Ranking antibody variants against a bacterial plasmid stabilization system protein

The surface covered by this antibody Fv, on a bacterial plasmid stabilization system protein, ran from a short strand onto a helix rich in charged residues. It also took in hydrophobic side chains from a second helix and reached toward the C-terminus. All structures and binding effects described here were predicted by computation, and none was measured.

Target sequence: MNVKKVLVLKEAAMDLEEGRLFYDRKEKGIGDYFFNCLISDLESIKLYAGVHSKRFGFYRILSKRFPFAIYYEIDKEIARVIAILDMRRDPAWIRGKLSVRKIT

Starting antibody: VH: QVQLVQSGAEVKKPGASVKVSCKASGYNSTILGLNWMRQAPGQGLEWMGWIFFFDGQQTYADKFQGRVTFTLDTSISTAYMELSRLRSDDTAVYYCAKPQLGGTKRYAFKIWGQGTLVTVSS VL: DVVMTQSPLSLPVTLGQPASISCRSSQSPPSSNGIFYLHWYLQKPGQSPQLLIYEVSNRVSGVPDRFSGSGSGTDFTLKISRVEAEDVGVYYCMQSLHNLDTFGQGTKLEIK

Structure prediction before any mutation:
Amino acid sequence: MNVKKVLVLKEAAMDLEEGRLFYDRKEKGIGDYFFNCLISDLESIKLYAGVHSKRFGFYRILSKRFPFAIYYEIDKEIARVIAILDMRRDPAWIRGKLSVRKIT
Amino acid sequence: QVQLVQSGAEVKKPGASVKVSCKASGYNSTILGLNWMRQAPGQGLEWMGWIFFFDGQQTYADKFQGRVTFTLDTSISTAYMELSRLRSDDTAVYYCAKPQLGGTKRYAFKIWGQGTLVTVSS
Amino acid sequence: DVVMTQSPLSLPVTLGQPASISCRSSQSPPSSNGIFYLHWYLQKPGQSPQLLIYEVSNRVSGVPDRFSGSGSGTDFTLKISRVEAEDVGVYYCMQSLHNLDTFGQGTKLEIK
């Protein structure tokens, strides 16, 4: 399934920026590397939307270089990225974040 | 440390368009996301929408859908708001603003531009 | 769409007296996690808005402790325990919900 647009919702955009800040605090330059890797993973949704396995009711992409996952849903021709979360967090915390951001 | 500096006041006629710029400067001035507000004279603040770096994604408040366009030029750390088919009730001060992550959490606007007065008169 | 309703819209106060501003959201609680993205701004005459309180009750660094925020669900309150001359201006609540930000109408605080 080819989507025409990957829409990064505001909550997910903030997840990405916070991840950048988190890694930049660990070592200068790591935040930019994290950011560029996650942007590359986001770009891949344009080609592979709908082929990823689901977790907590959302498609999930595992980042290639960082212990982060990208959660998205598909609405017609739009992939909507709702979260970019650290996979090392408690699964219940991840489920809670996703349930808050789900539009019903 | 990050500052948002907006373009100067503008006077426009009904039916024209206006493009307001908002430039980030200072330490770590990269713009990834930016919010736009306006405030008509003697009136309250009104959120117009938001742009995010990834693919220039825009979210507009319903009131402005179809008349406003946000753009972002990351190479010069500058965002733009363009409002078309101007009416006299578009006379307002236009603001850009963003959160300061780590300090005020992700949604509150800690950093504001100085405002740009746009006057629409016949 | 979310509608934020502030009360009162005009608030004349005697110096040294308390002030209270109400903000009501048209939508039920934004999440099951108990976090409310409700913020308070002050716009002093001739200035850009400034953030006072974020996420209901957290004061921004440098904001005096005479400012406090409270509330949950759809009802939120900003209190000033003892109004000072520098507190004059228009107070706005703002809620962040479903990728949208919505301001209340504003409350103009004036010294009697």

Residues are numbered sequentially along each chain, not by an antibody scheme. At the start, heavy-chain W50, F52, F53 and F54 formed an aromatic cluster in CDR-H2 against the strand and helices. Heavy-chain R106 in CDR-H3 paired with target D15 and E18, while heavy-chain N35 and light-chain D101 held target K10. Each variant was made from the working design, the best so far, and compared with it.

Heavy-chain F52→I ranked lower and was set aside. Isoleucine touched target V8 and A13 just as phenylalanine had, and light-chain P30 even gained a contact with target I103. The contacts alone did not explain the drop, though a flat ring may fit here better than a branched side chain.

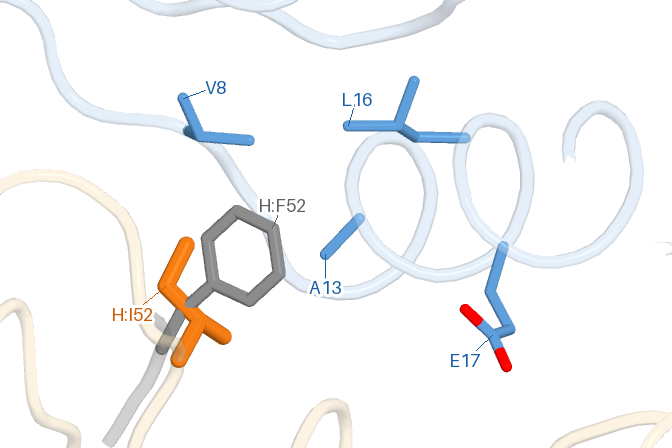
Heavy-chain F52→I beside target V8, A13, L16 and E17, with the old side chain gray, the new one orange and target residues blue. In every panel, a dashed line is a polar contact in that particular model; a bond that most other predictions lack is treated as absent in the text.

Heavy-chain F54→N / light-chain P30→A was predicted to bind worse. The phenylalanine had nestled among target V6, V8, I39, L42 and E43, whereas the small, polar asparagine found no lasting partner. Neighboring heavy-chain D55 also lost its salt bridge to target K46. The proline had only grazed target V100, so vacating the largely hydrophobic patch was the likelier cause.

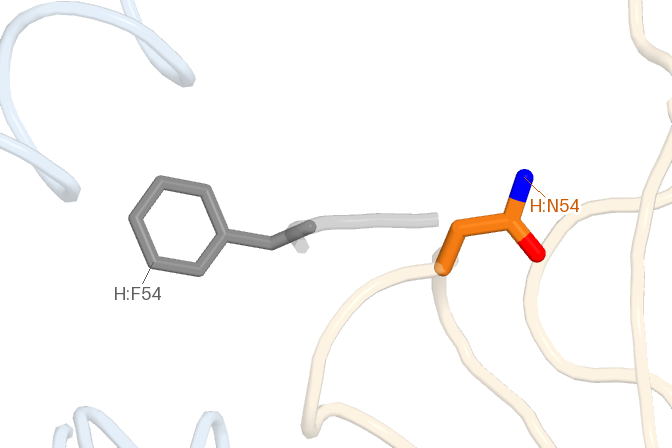
Heavy-chain F54→N, with the old binder superimposed on the new pose and no target residue near enough to draw.

Heavy-chain F54→D / heavy-chain R106→H ranked far lower. The model could not place this variant reliably, so its contacts were unknown. Aspartate would bring a charge to the hydrophobic patch, while the shorter, mostly neutral histidine would be a poor substitute in arginine's salt bridges with target D15 and E18. Either could have contributed.

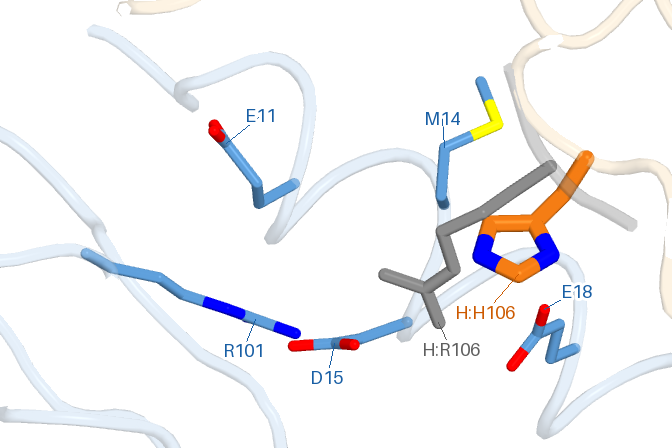
Heavy-chain R106→H, overlaid on the earlier design's pose, with target E11, M14, D15, E18 and R101.

Light-chain H98→L left the ranking essentially unchanged. This CDR-L3 histidine had only brushed target I103, and leucine made no persistent contact, so little was lost or gained. The starting antibody remained the working design.

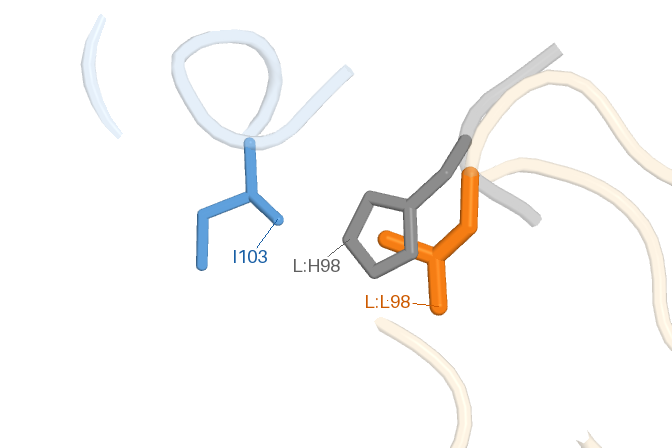
Light-chain H98→L next to target I103.

Heavy-chain L101→P / light-chain N33→P ranked higher and became the working design. The heavy-chain proline kept leucine's contact with target E17 and added L21, while the light-chain proline just reached target V100. Elsewhere, heavy-chain P99 settled against target M14 and light-chain H98 hydrogen-bonded to target E11, although heavy-chain R106 lost its bond to that residue's backbone. CDR-H3 may have sat better along the helix, but neither mutation was tested alone.

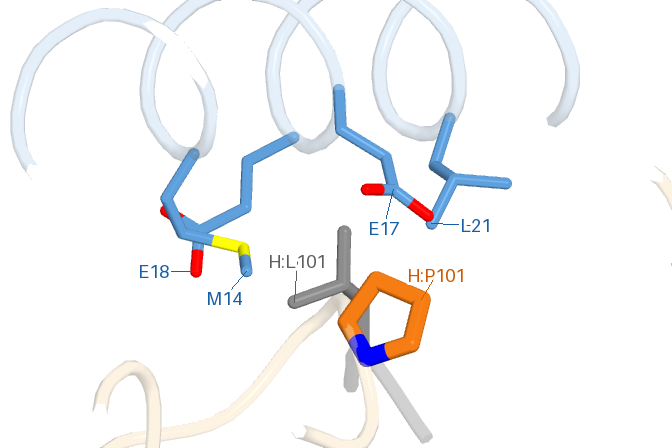
Heavy-chain L101→P with target M14, E17, E18 and L21.

With heavy-chain G103→Y / light-chain H98→F, the antibody was less likely to bind, by the model. Phenylalanine gave up histidine's hydrogen bond to target E11 and its packing against E11, R101 and I103. Tyrosine found no stable contact where glycine had skimmed target E18. The cost could have come from those losses or from replacing a flexible glycine in the loop.

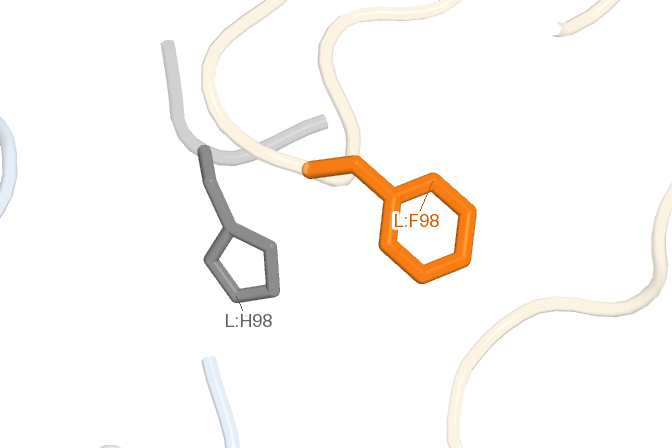
Light-chain H98→F, with the old binder superimposed on the new pose and no target residue within drawing range.

Heavy-chain L32→F / light-chain H98→D ranked about level with the working design and was not kept. In CDR-H1, phenylalanine retained target F35 and traded E17 for R20. Aspartate exchanged histidine's contacts for a salt bridge with target R80. The new partners may have roughly made up for the old.

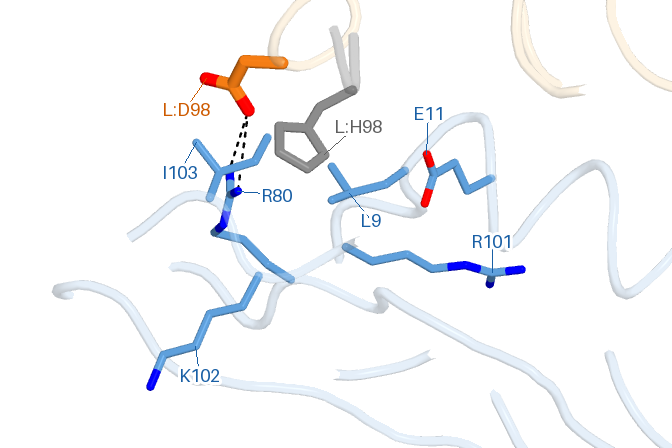
Light-chain H98→D among target L9, E11, R80, R101, K102 and I103.

For heavy-chain F52→M / heavy-chain G102→Y, predicted binding was far worse. Methionine still met target V8 and A13. Tyrosine lay against target L21 and R25 and hydrogen-bonded to R25, where glycine had hardly touched the helix. However, the hydrogen bonds from heavy-chain N35 to target K10 and from light-chain H98 to target E11 disappeared, suggesting that a local gain can be outweighed by disruption elsewhere.

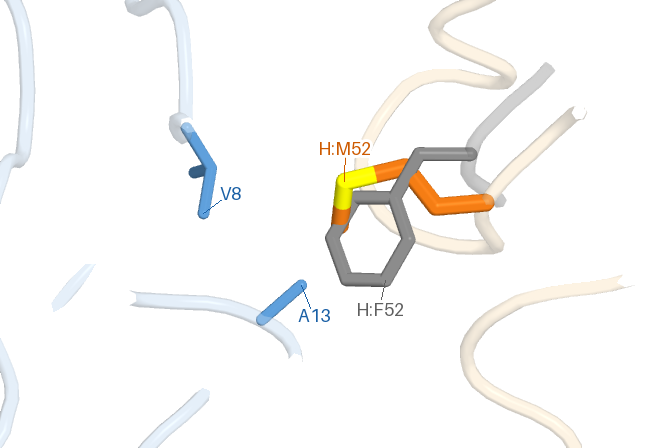
Heavy-chain F52→M against target V8 and A13.

Heavy-chain F53→R / light-chain P33→N was predicted to bind better, and both mutations were carried forward. Arginine, whose long side chain can lie against a ring while leaving its charge in water, kept target F35 but let go of I39. The restored asparagine rested more firmly on target V100 than proline had, joined by light-chain I35. The gain could not be assigned to either mutation alone.

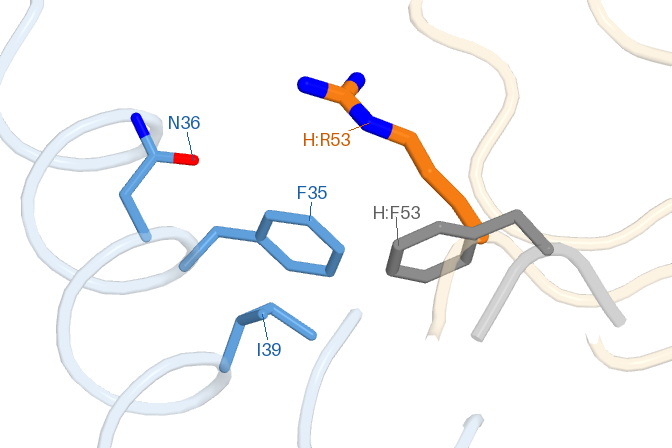
Heavy-chain F53→R near target F35, N36 and I39.

Heavy-chain R53→W / heavy-chain G103→K ranked far below this new working design. Tryptophan reached target I39 as well as F35, but lysine had no steady partner in place of glycine's light touch on target E18. Heavy-chain R106 lost a hydrogen bond to the backbone of target M14, and light-chain contacts with target V100 and L9 vanished. Losing the glycine may have disturbed CDR-H3, though tryptophan's bulk could also have been responsible.

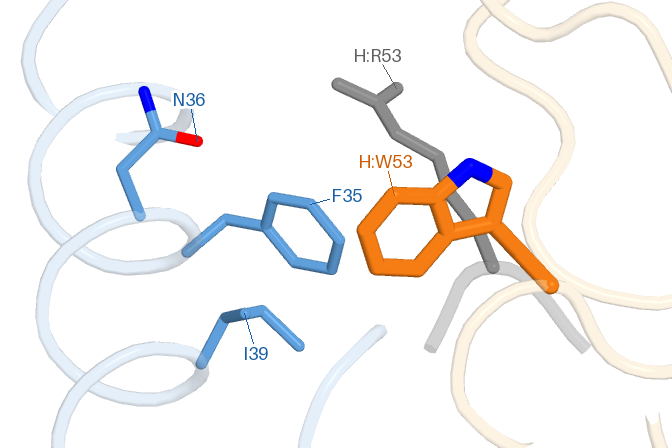
Heavy-chain R53→W near target F35, N36 and I39.

Light-chain H98→W made no appreciable difference to the ranking and was not adopted. Tryptophan preserved a backbone hydrogen bond that histidine by then made with target K10, kept R101 and I103, and added L9 and K102. That broader packing perhaps offset the loss of histidine's hydrogen bond to target E11 and of the bond from heavy-chain R106 to target M14.

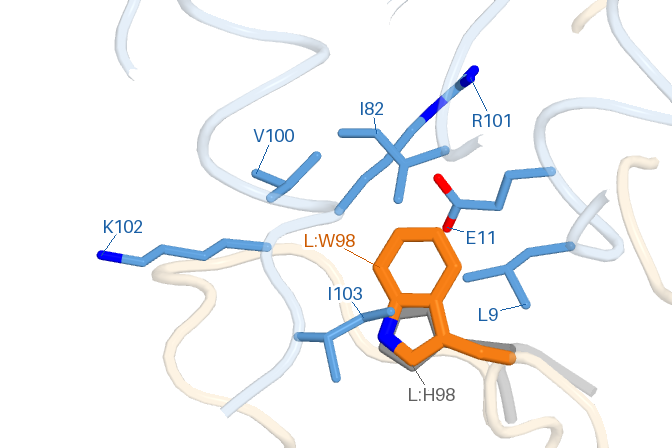
Light-chain H98→W among target L9, E11, I82, V100, R101, K102 and I103.

Heavy-chain P101→V made the antibody more likely to bind, by the model, and entered the working design. Proline at this stage contacted only target E17, whereas valine touched M14, E17, E18 and L21. As the sole mutation, it accounted for the gain, probably because its compact, branched side chain fitted among the nonpolar parts of residues on successive helical turns.

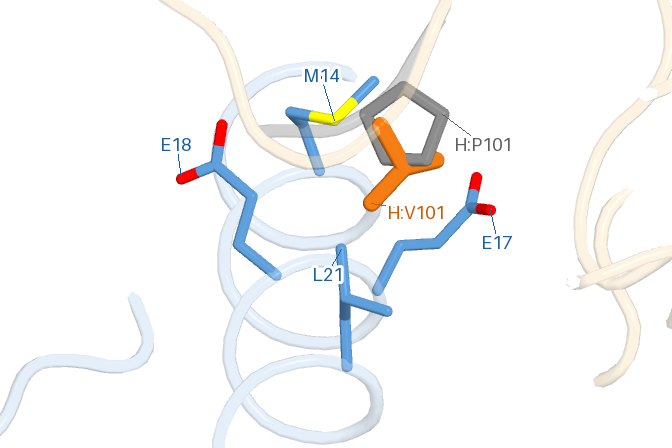
Heavy-chain P101→V with target M14, E17, E18 and L21.

Heavy-chain F52→L / light-chain H98→Y was predicted to bind far worse. Leucine held target V8 and A13 but missed L16, which phenylalanine reached in the working design. Tyrosine kept only target I103, losing the hydrogen bonds to K10 and E11. Both mutations shed contacts, and they may have shared the cost.

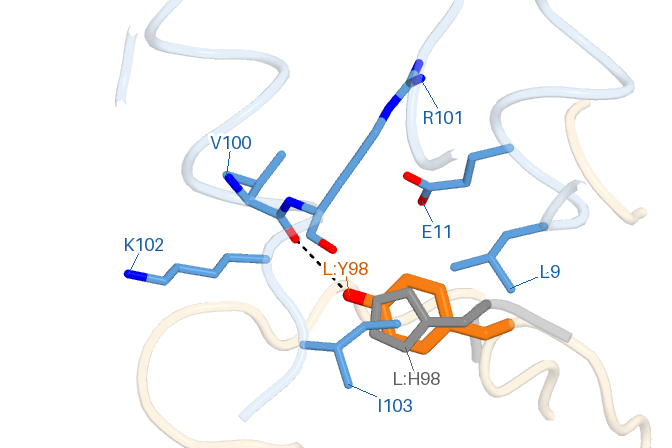
Light-chain H98→Y among target L9, E11, V100, R101, K102 and I103.

The heavy-chain P99→G variant ranked far lower. Proline had rested on target M14, and glycine, lacking a side chain, lost that contact. Light-chain H98 also lost its backbone bond to target K10, although light-chain N99 gained one. The proline probably supplied both packing and stiffness at the base of CDR-H3.

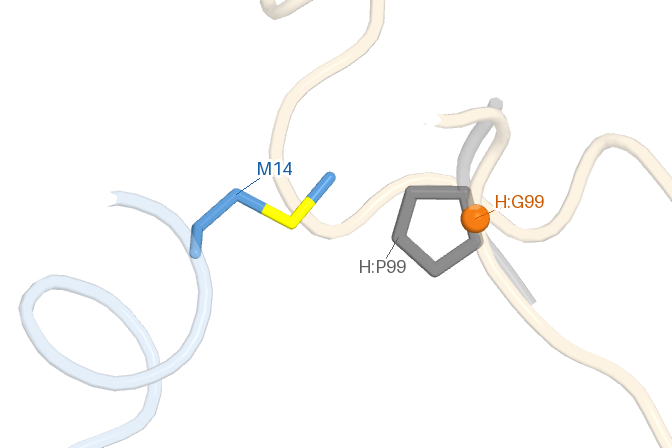
Heavy-chain P99→G beside target M14.

Heavy-chain W50→D was far less likely to bind, by the model. Tryptophan had covered target L9, K10 and A13. Aspartate formed a salt bridge with K10, but the pose shifted, heavy-chain N35 lost its hydrogen bond to that lysine, and heavy-chain F52 came away from target V8 and L16. A charge pair apparently could not replace the broad ring, even with new contacts from heavy-chain Y27 to target D24 and K28.

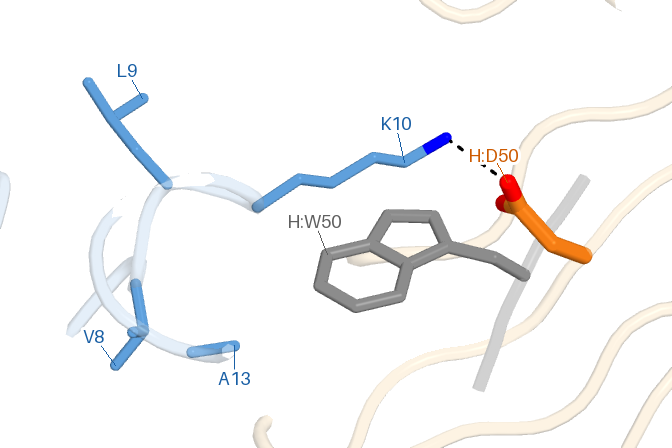
Heavy-chain W50→D with target V8, L9, K10 and A13.

The best design overall was the variant that introduced heavy-chain V101. It ranked far higher than the start and differed from it only by heavy-chain F53→R / heavy-chain L101→V, since light-chain position 33 had returned to asparagine.

Final antibody: VH: QVQLVQSGAEVKKPGASVKVSCKASGYNSTILGLNWMRQAPGQGLEWMGWIFRFDGQQTYADKFQGRVTFTLDTSISTAYMELSRLRSDDTAVYYCAKPQVGGTKRYAFKIWGQGTLVTVSS VL: DVVMTQSPLSLPVTLGQPASISCRSSQSPPSSNGIFYLHWYLQKPGQSPQLLIYEVSNRVSGVPDRFSGSGSGTDFTLKISRVEAEDVGVYYCMQSLHNLDTFGQGTKLEIK

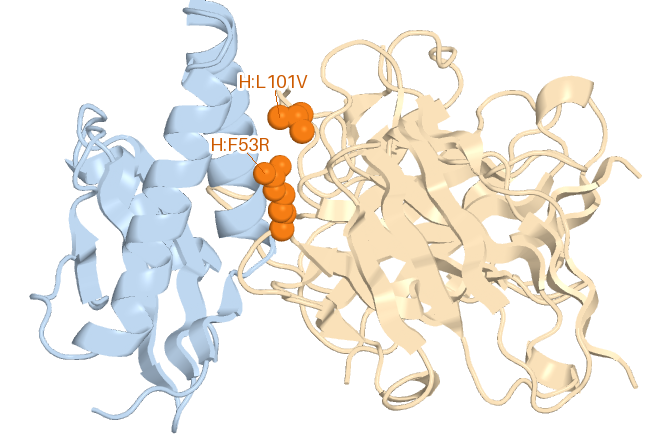
The whole final complex, with the target pale blue, the binder pale orange and side chains that differ from the start as orange spheres.

Against this target, the predictions favored aromatic side chains at heavy-chain 50, 52 and 54, covering the strand around target V8 and the adjoining helices. Along the helix from target M14 to L21, they favored compact nonpolar residues: proline at heavy-chain 99 and valine at 101. The best design also kept polar partners for target charges, with heavy-chain N35 and light-chain D101 at K10, heavy-chain R106 at D15 and E18, and heavy-chain D55 at K46. Arginine at heavy-chain 53 and glycines at 102 and 103 were favored too, though only on the evidence of paired mutations.

Light-chain 98 was more forgiving, accepting leucine or tryptophan without a predicted gain. The predictions argued against replacing the rings at heavy-chain 50, 52 or 54, loosening the base of CDR-H3, or gaining a local contact at the expense of the hydrogen bonds around target K10.